# Side-chain replacements in a minibinder for a phage head closure protein

The target was a phage head closure protein from Streptococcus.

Target sequence: MAKIILPAEFNQLVEFGTIESVEDENTGINYAEFKSLFTLHAKTVRRSLYQTYQAEQAGLSDTKNIVIRHNAKVIDTLKCKMAGSVYDIVMVDSDDGFGFNRYDSLTLRKNKKIGA

Starting minibinder: GPPTAEEKLAEVDRLYLEKKGKIWQKVLADEASGKLDERAQQRHERKWDRLQDISVEAQIQILKEAAEAAAQ

Modelled complex:
């Protein structure tokens, strides 16, 4: 039986982009702003108890995972914004056992310097 | 008036979601009729890949044009 793709599960809008320093016109104070470059729709995932333990041991207890349909433009130097929060991409784990990447798992850490 | 960059991006996303939904409907139909073998699955996945690439390229182009207009 062939694996069934579930496009409907990839329903979380995620913006990928960069951080720019912008000057507040009224105060003159610089602040960081997320600048979107493109969006994808991602699948949110939950960690099992074992995966949560593994993340804690690796210093990643404050991170979460999402899955995207593989896209070469998504690299770990980008930031992403979803559900009003900006995240650092800590790791990109590609599934490429068949000679082409179909899905990537992204490990995200909330960027507390840039508000939601 | 002409659409803003935000309006163009929203239209690109609307079209993407519409076409992704059609791909999903075909997957469900193939599964229900017993026609969802490995080759059928791969065809659906390739359509989804191409659809995603088209959407991303359109978004990049819209944002590029908006940035060029603001610089003039």

Nothing here was measured in an experiment; all structures and effects on binding are computational predictions.

## The binder's helices and connecting loop

Trial 1. Following L36A+V56E, the binder was predicted to bind far more weakly, and the starting design stayed in place. Binder L36, in the loop, had rested against target I4, while V56 on helix 2 had touched target F38 and K73. The variant could not be placed reliably on the target. Shortening a leucine and bringing a charge up to an aromatic ring could each be costly, and their effects were not separated.

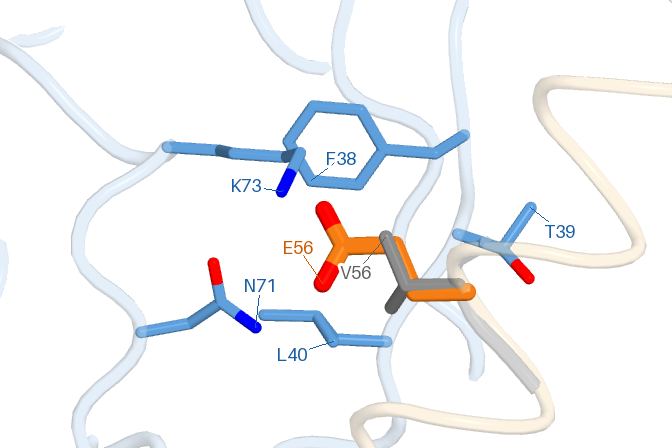
V56E near target F38, L40 and K73, with the variant laid onto the earlier pose; in all close-ups the old side chain is gray, the new one orange and target residues blue. In every panel, a dashed line is a polar contact in that particular model; a bond that most other predictions lack is treated as absent in the text.

Trial 2. Within the binder, D13I+K20V decreased the computed affinity, and the pair was dropped. On helix 1, D13 had hydrogen-bonded to target H41, and K20 had lain against target P7 while bonding to the backbone of P7 and F10. Neither isoleucine nor valine can make side-chain hydrogen bonds, but the variant's binding position was too uncertain to show what had mattered.

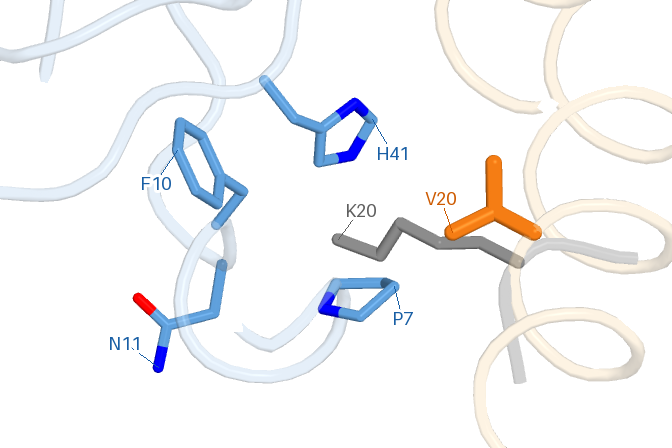
K20V beside target P7, F10, N11 and H41.

Trial 3. Predicted affinity for the W24S+W48F variant went up, making it the best design so far. On helix 1, W24 had covered target L6, P7 and A8; the much smaller serine instead hydrogen-bonded to the A8 backbone. On helix 2, F48 kept the tryptophan's contacts with target P7, F10 and R69 but no longer reached Y103.

Nearby, binder I23 met target P7 and binder V27 met target I4 and L6, while binder K20, L36 and Q41 each lost a contact. Less bulk may have let helix 1 settle differently, though this trial alone could not credit either replacement.

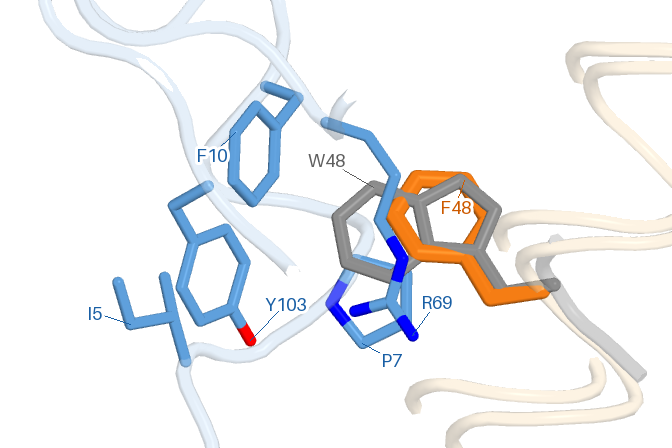
W48F among target I5, P7, F10, R69 and Y103.

Trial 4. With D13E+D49N, modelled affinity stayed near that of the best design so far, and neither replacement was kept. Binder D13 was by now only grazing target H41, and the longer glutamate made a hydrogen bond to it. On helix 2, neutral N49 gave up the aspartate's salt bridges to target R69 and R102. Other contacts shifted too, so gains and losses may have cancelled, or none may have mattered much.

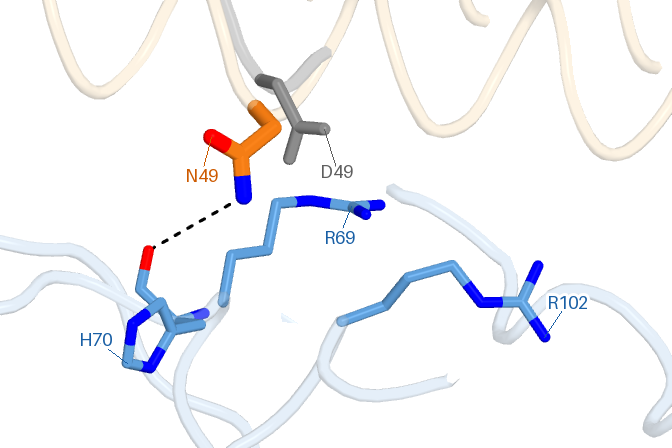
D49N near target R69, H70 and R102.

## Along binder helix 2

Trial 5. L63S likely disfavored complex formation and was set aside. Binder L63, toward the far end of helix 2, had leaned on target L37, whereas serine made no lasting contact with the target. Binder V56 picked up target L40, apparently without making up the difference. Position 63 seemed to need enough length to reach the target's strand.

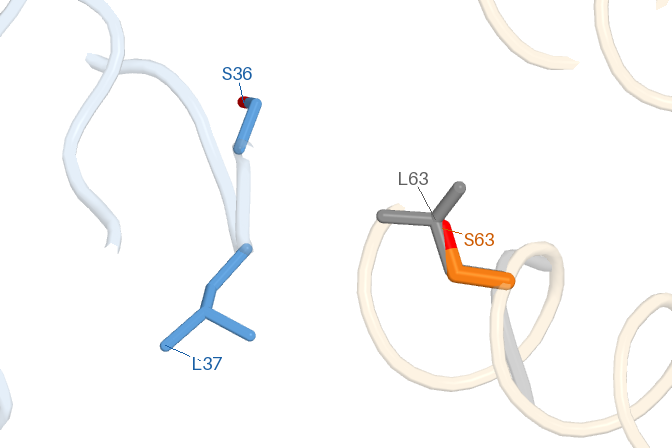
L63S opposite target S36 and L37.

Trial 6. Following Q42R, the binder was expected to bind about as strongly as before, so glutamine stayed. Binder Q42, early in helix 2, had hydrogen-bonded to target R102. The arginine lost that bond and only brushed target F100, which suggested that the bond had contributed little.

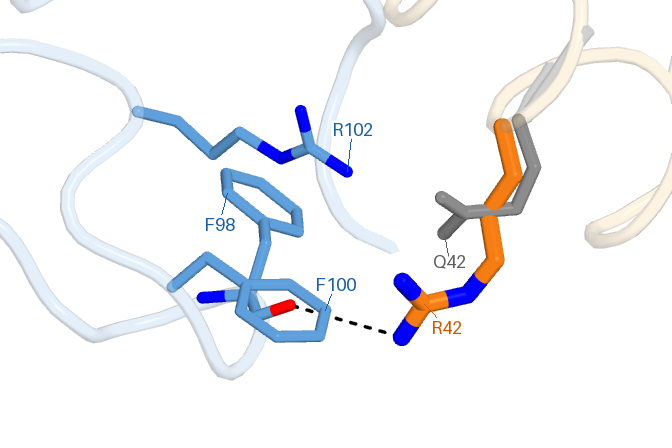
Q42R near target F98, F100 and R102.

Trial 7. The Q59L replacement sharply decreased the binder's predicted affinity and was discarded. Binder Q59 had sat against target T39, hydrogen-bonding to both its side chain and its backbone. No dependable pose emerged for the leucine variant. Leucine offers similar bulk without an amide, so it may have left the polar groups of this strand residue covered but without partners.

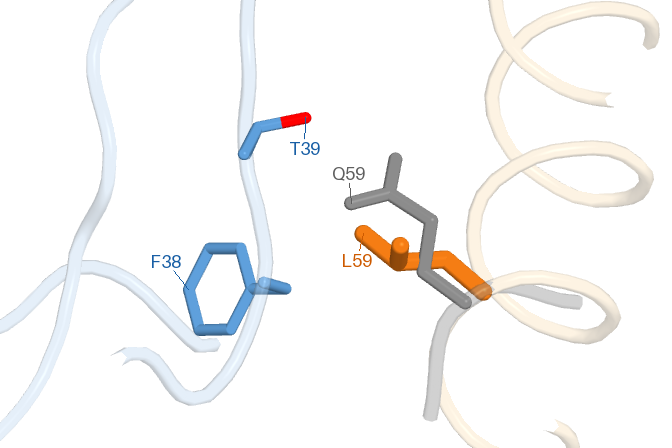
Q59L by target F38 and T39, with the variant laid onto the earlier design's pose.

Trial 8. Computed affinity for the D53N variant rose, and it became the best design so far. Binder D53 had made only marginal contact with target N71, whereas asparagine formed a hydrogen bond to it. The two side chains are almost the same size, but an amide can donate hydrogen bonds as well as accept them and is easier to bury than a charge. Either property could have suited this target loop.

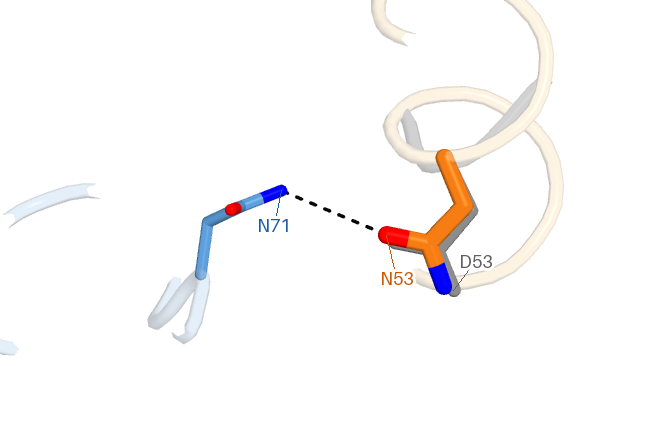
D53N next to target N71.

Trial 9. Q52W left predicted affinity far below that of the best design so far and was not kept. Binder Q52 had fitted against target L40 and R69, with hydrogen bonds to the backbone of R69 and H70. In the variant the binder took a different pose, with W52 against target L6, P7, F10, R69 and Y103, largely the patch that binder F48 had occupied. The large ring probably could not fit the glutamine's site, and its new contacts did not compensate.

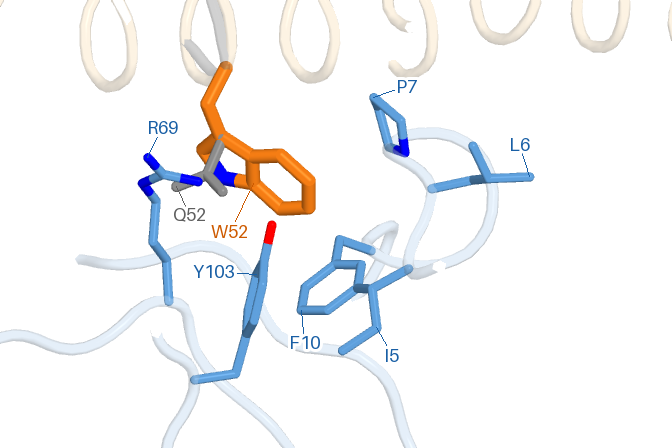
Q52W with target L6, P7, F10, R69 and Y103, the old binder laid onto the new pose.

Trial 10. L63R likely favored complex formation, and it joined the best design so far. Binder R63 preserved the leucine's contact with target L37, extended to S36 and hydrogen-bonded to the L37 backbone. Elsewhere, binder Q41 gained a bond to the backbone of target I4. Arginine has a long hydrocarbon stem and a hydrogen-bonding tip, so it plausibly supplied the reach that serine had lacked along with a polar contact unavailable to leucine.

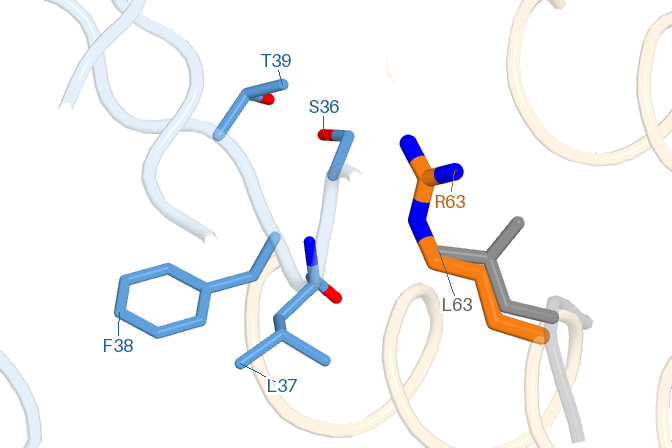
L63R alongside target S36, L37, F38 and T39.

## Target H41 and the face of binder helix 2

Trial 11. Following L17K, the binder was predicted to bind much more weakly, and leucine was retained. Both side chains lay against target H41 from helix 1. Binder D13 gained a hydrogen bond to that histidine and binder K20 reached target A8, while binder Q41 lost its bond to target I4. These small shifts did not explain so large a drop. One possibility was the cost of holding a positive charge in a partly buried site.

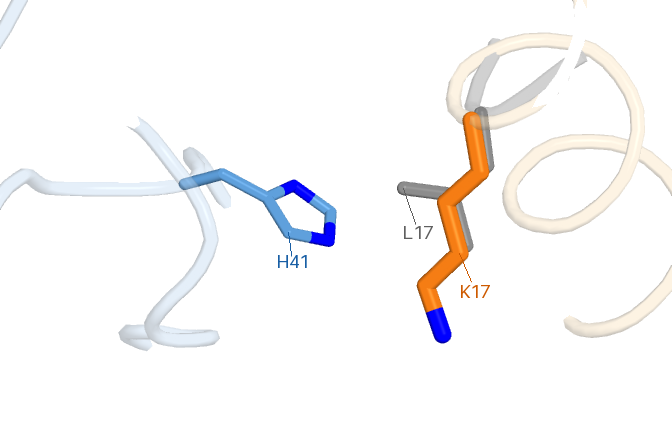
L17K beside target H41.

Trial 12. Within the binder, F48W increased the modelled affinity and was carried forward. The restored tryptophan touched target P7, F10 and R69, as phenylalanine had, and also reached Y103. Binder D13 and L36 regained contacts, while binder I23, V27 and Q41 each lost one. The larger ring appeared to fill this mostly nonpolar patch more completely. By inference, the gain in trial 3 had probably come from W24S, although the surrounding sequence had changed since then.

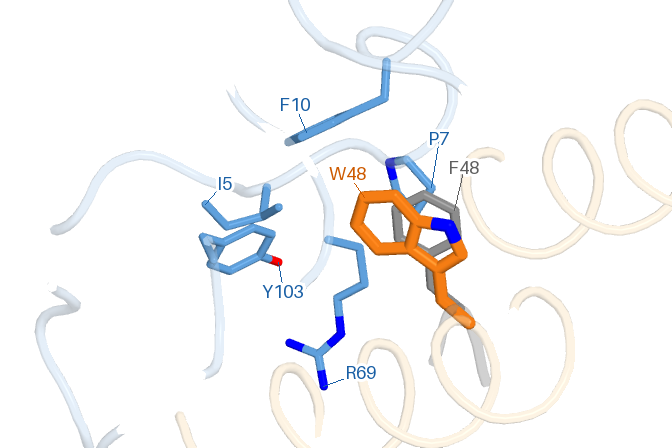
F48W among target I5, P7, F10, R69 and Y103.

Trial 13. Predicted affinity for the Q59N variant went down, so glutamine remained. Binder N59 still hydrogen-bonded to the side chain of target T39, but it lost the backbone bond and rested on target F38 instead. Asparagine carries the same amide on a chain one carbon shorter. Together with the larger loss for leucine, this suggested that the position needed both a polar tip and the length to reach the strand's backbone.

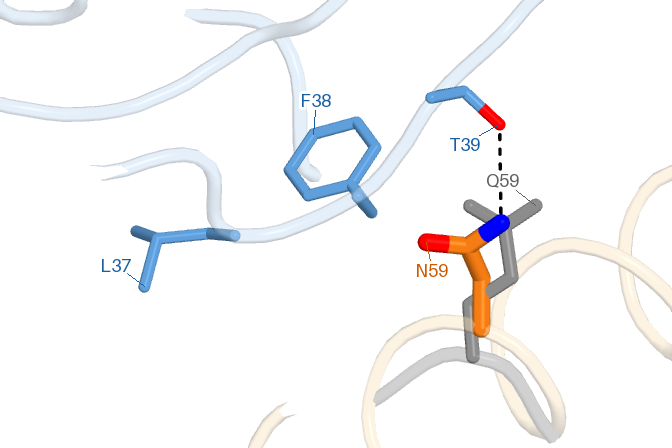
Q59N facing target L37, F38 and T39.

Trial 14. With D49S, computed affinity held close to that of the best design so far, and the replacement was not adopted. Binder D49 had formed a salt bridge with target R69, which serine hardly reached, while the backbone of binder E45 gained a hydrogen bond to that arginine. As in trial 4, the charge pair seemed dispensable, perhaps because water competes well for such interactions.

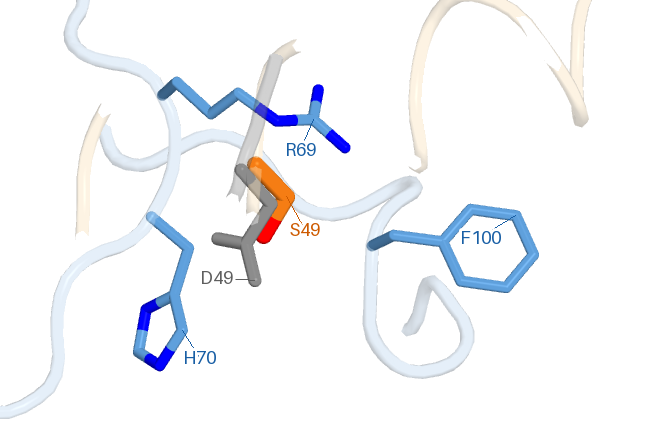
D49S near target R69, H70 and F100.

Trial 15. H44Y likely left complex formation about unchanged, and histidine stayed. Neither side chain at this helix 2 position made persistent contact with the target, so the larger ring had no evident surface to engage. Farther along the helix, binder I60 lost its contact with target F38, at no apparent cost.

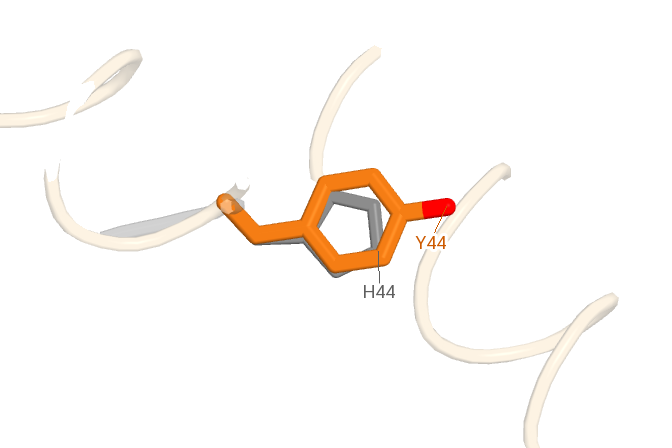
H44Y, with no target residue close enough to be drawn.

## Binder positions facing target I4, P7 and R69

Trial 16. Following K20T, the binder was expected to bind roughly as strongly as before, and lysine was left in place. Binder T20 still touched target P7 but lacked the lysine's hydrogen bond to the F10 backbone, and binder I23 came into contact with P7. That bond therefore looked optional. Since threonine resembles valine in shape, this cast some suspicion on D13I in trial 2, though neither replacement from that pair was tried alone.

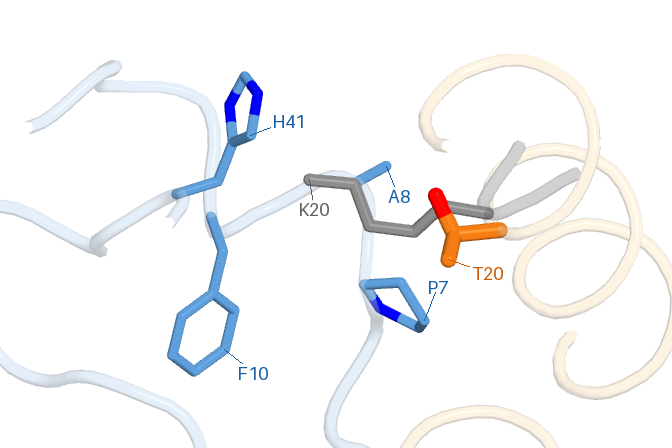
K20T near target P7, A8, F10 and H41.

Trial 17. The E31K replacement did not appreciably alter the binder's predicted affinity and was not carried forward. Glutamate and lysine both lay against target I4 from helix 1, and the only loss was the distant contact between binder I60 and target F38. The indifference to a reversed charge suggested that any useful contact came from the hydrocarbon stem the two side chains share.

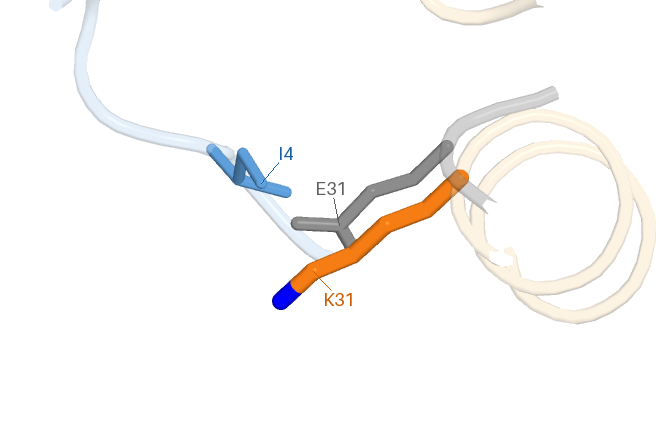
E31K beside target I4.

Trial 18. Modelled affinity for the W48F+D49S variant fell, and the best design so far stood. Binder F48 again missed target Y103, and S49 gave up the salt bridge to target R69, while binder I23 gained contact with target P7. D49S alone had made little difference, and tryptophan had outperformed phenylalanine in trial 12, so the smaller ring was the likely cause.

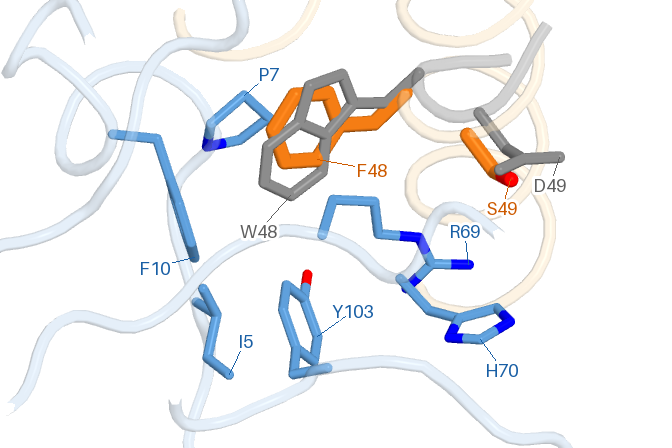
W48F+D49S among target P7, F10, R69, H70 and Y103.

## The resulting complex

The best design overall came from trial 12 and differed from the start by W24S+D53N+L63R, with position 48 back at its original tryptophan. It was predicted to bind far better than the starting design, and its interface was modelled with confidence.

Final sequence: GPPTAEEKLAEVDRLYLEKKGKISQKVLADEASGKLDERAQQRHERKWDRLQNISVEAQIQIRKEAAEAAAQ

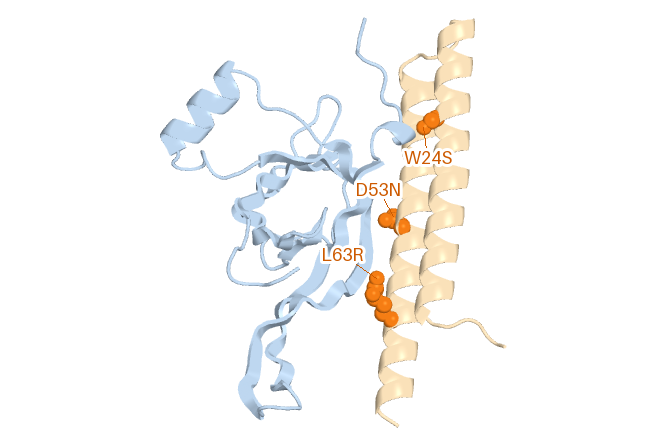
The whole final complex, with the target pale blue, the binder pale orange and the side chains that differ from the start as orange spheres.

## What this target wants from a binder

The predictions favor a large aromatic side chain at binder position 48, where tryptophan spanned target P7, F10, R69 and Y103. Along the rest of helix 2, they favor polar groups matched in length to their partners, which were often backbone atoms: Q52 for target R69, N53 for target N71, Q59 for target T39 and R63 for target L37. On helix 1, they favor leucine over lysine at position 17, against target H41, and probably a small polar residue at 24, by the backbone of target A8.

The predictions argue against tryptophan at binder position 52, a nonpolar or shortened side chain at 59, and serine at 63. L36A+V56E and D13I+K20V are also best avoided, although the responsible member of each pair remained unknown. Binder positions 20, 31, 42, 44 and 49 each tolerated a single replacement with little computed effect, even when it removed a hydrogen bond or a salt bridge.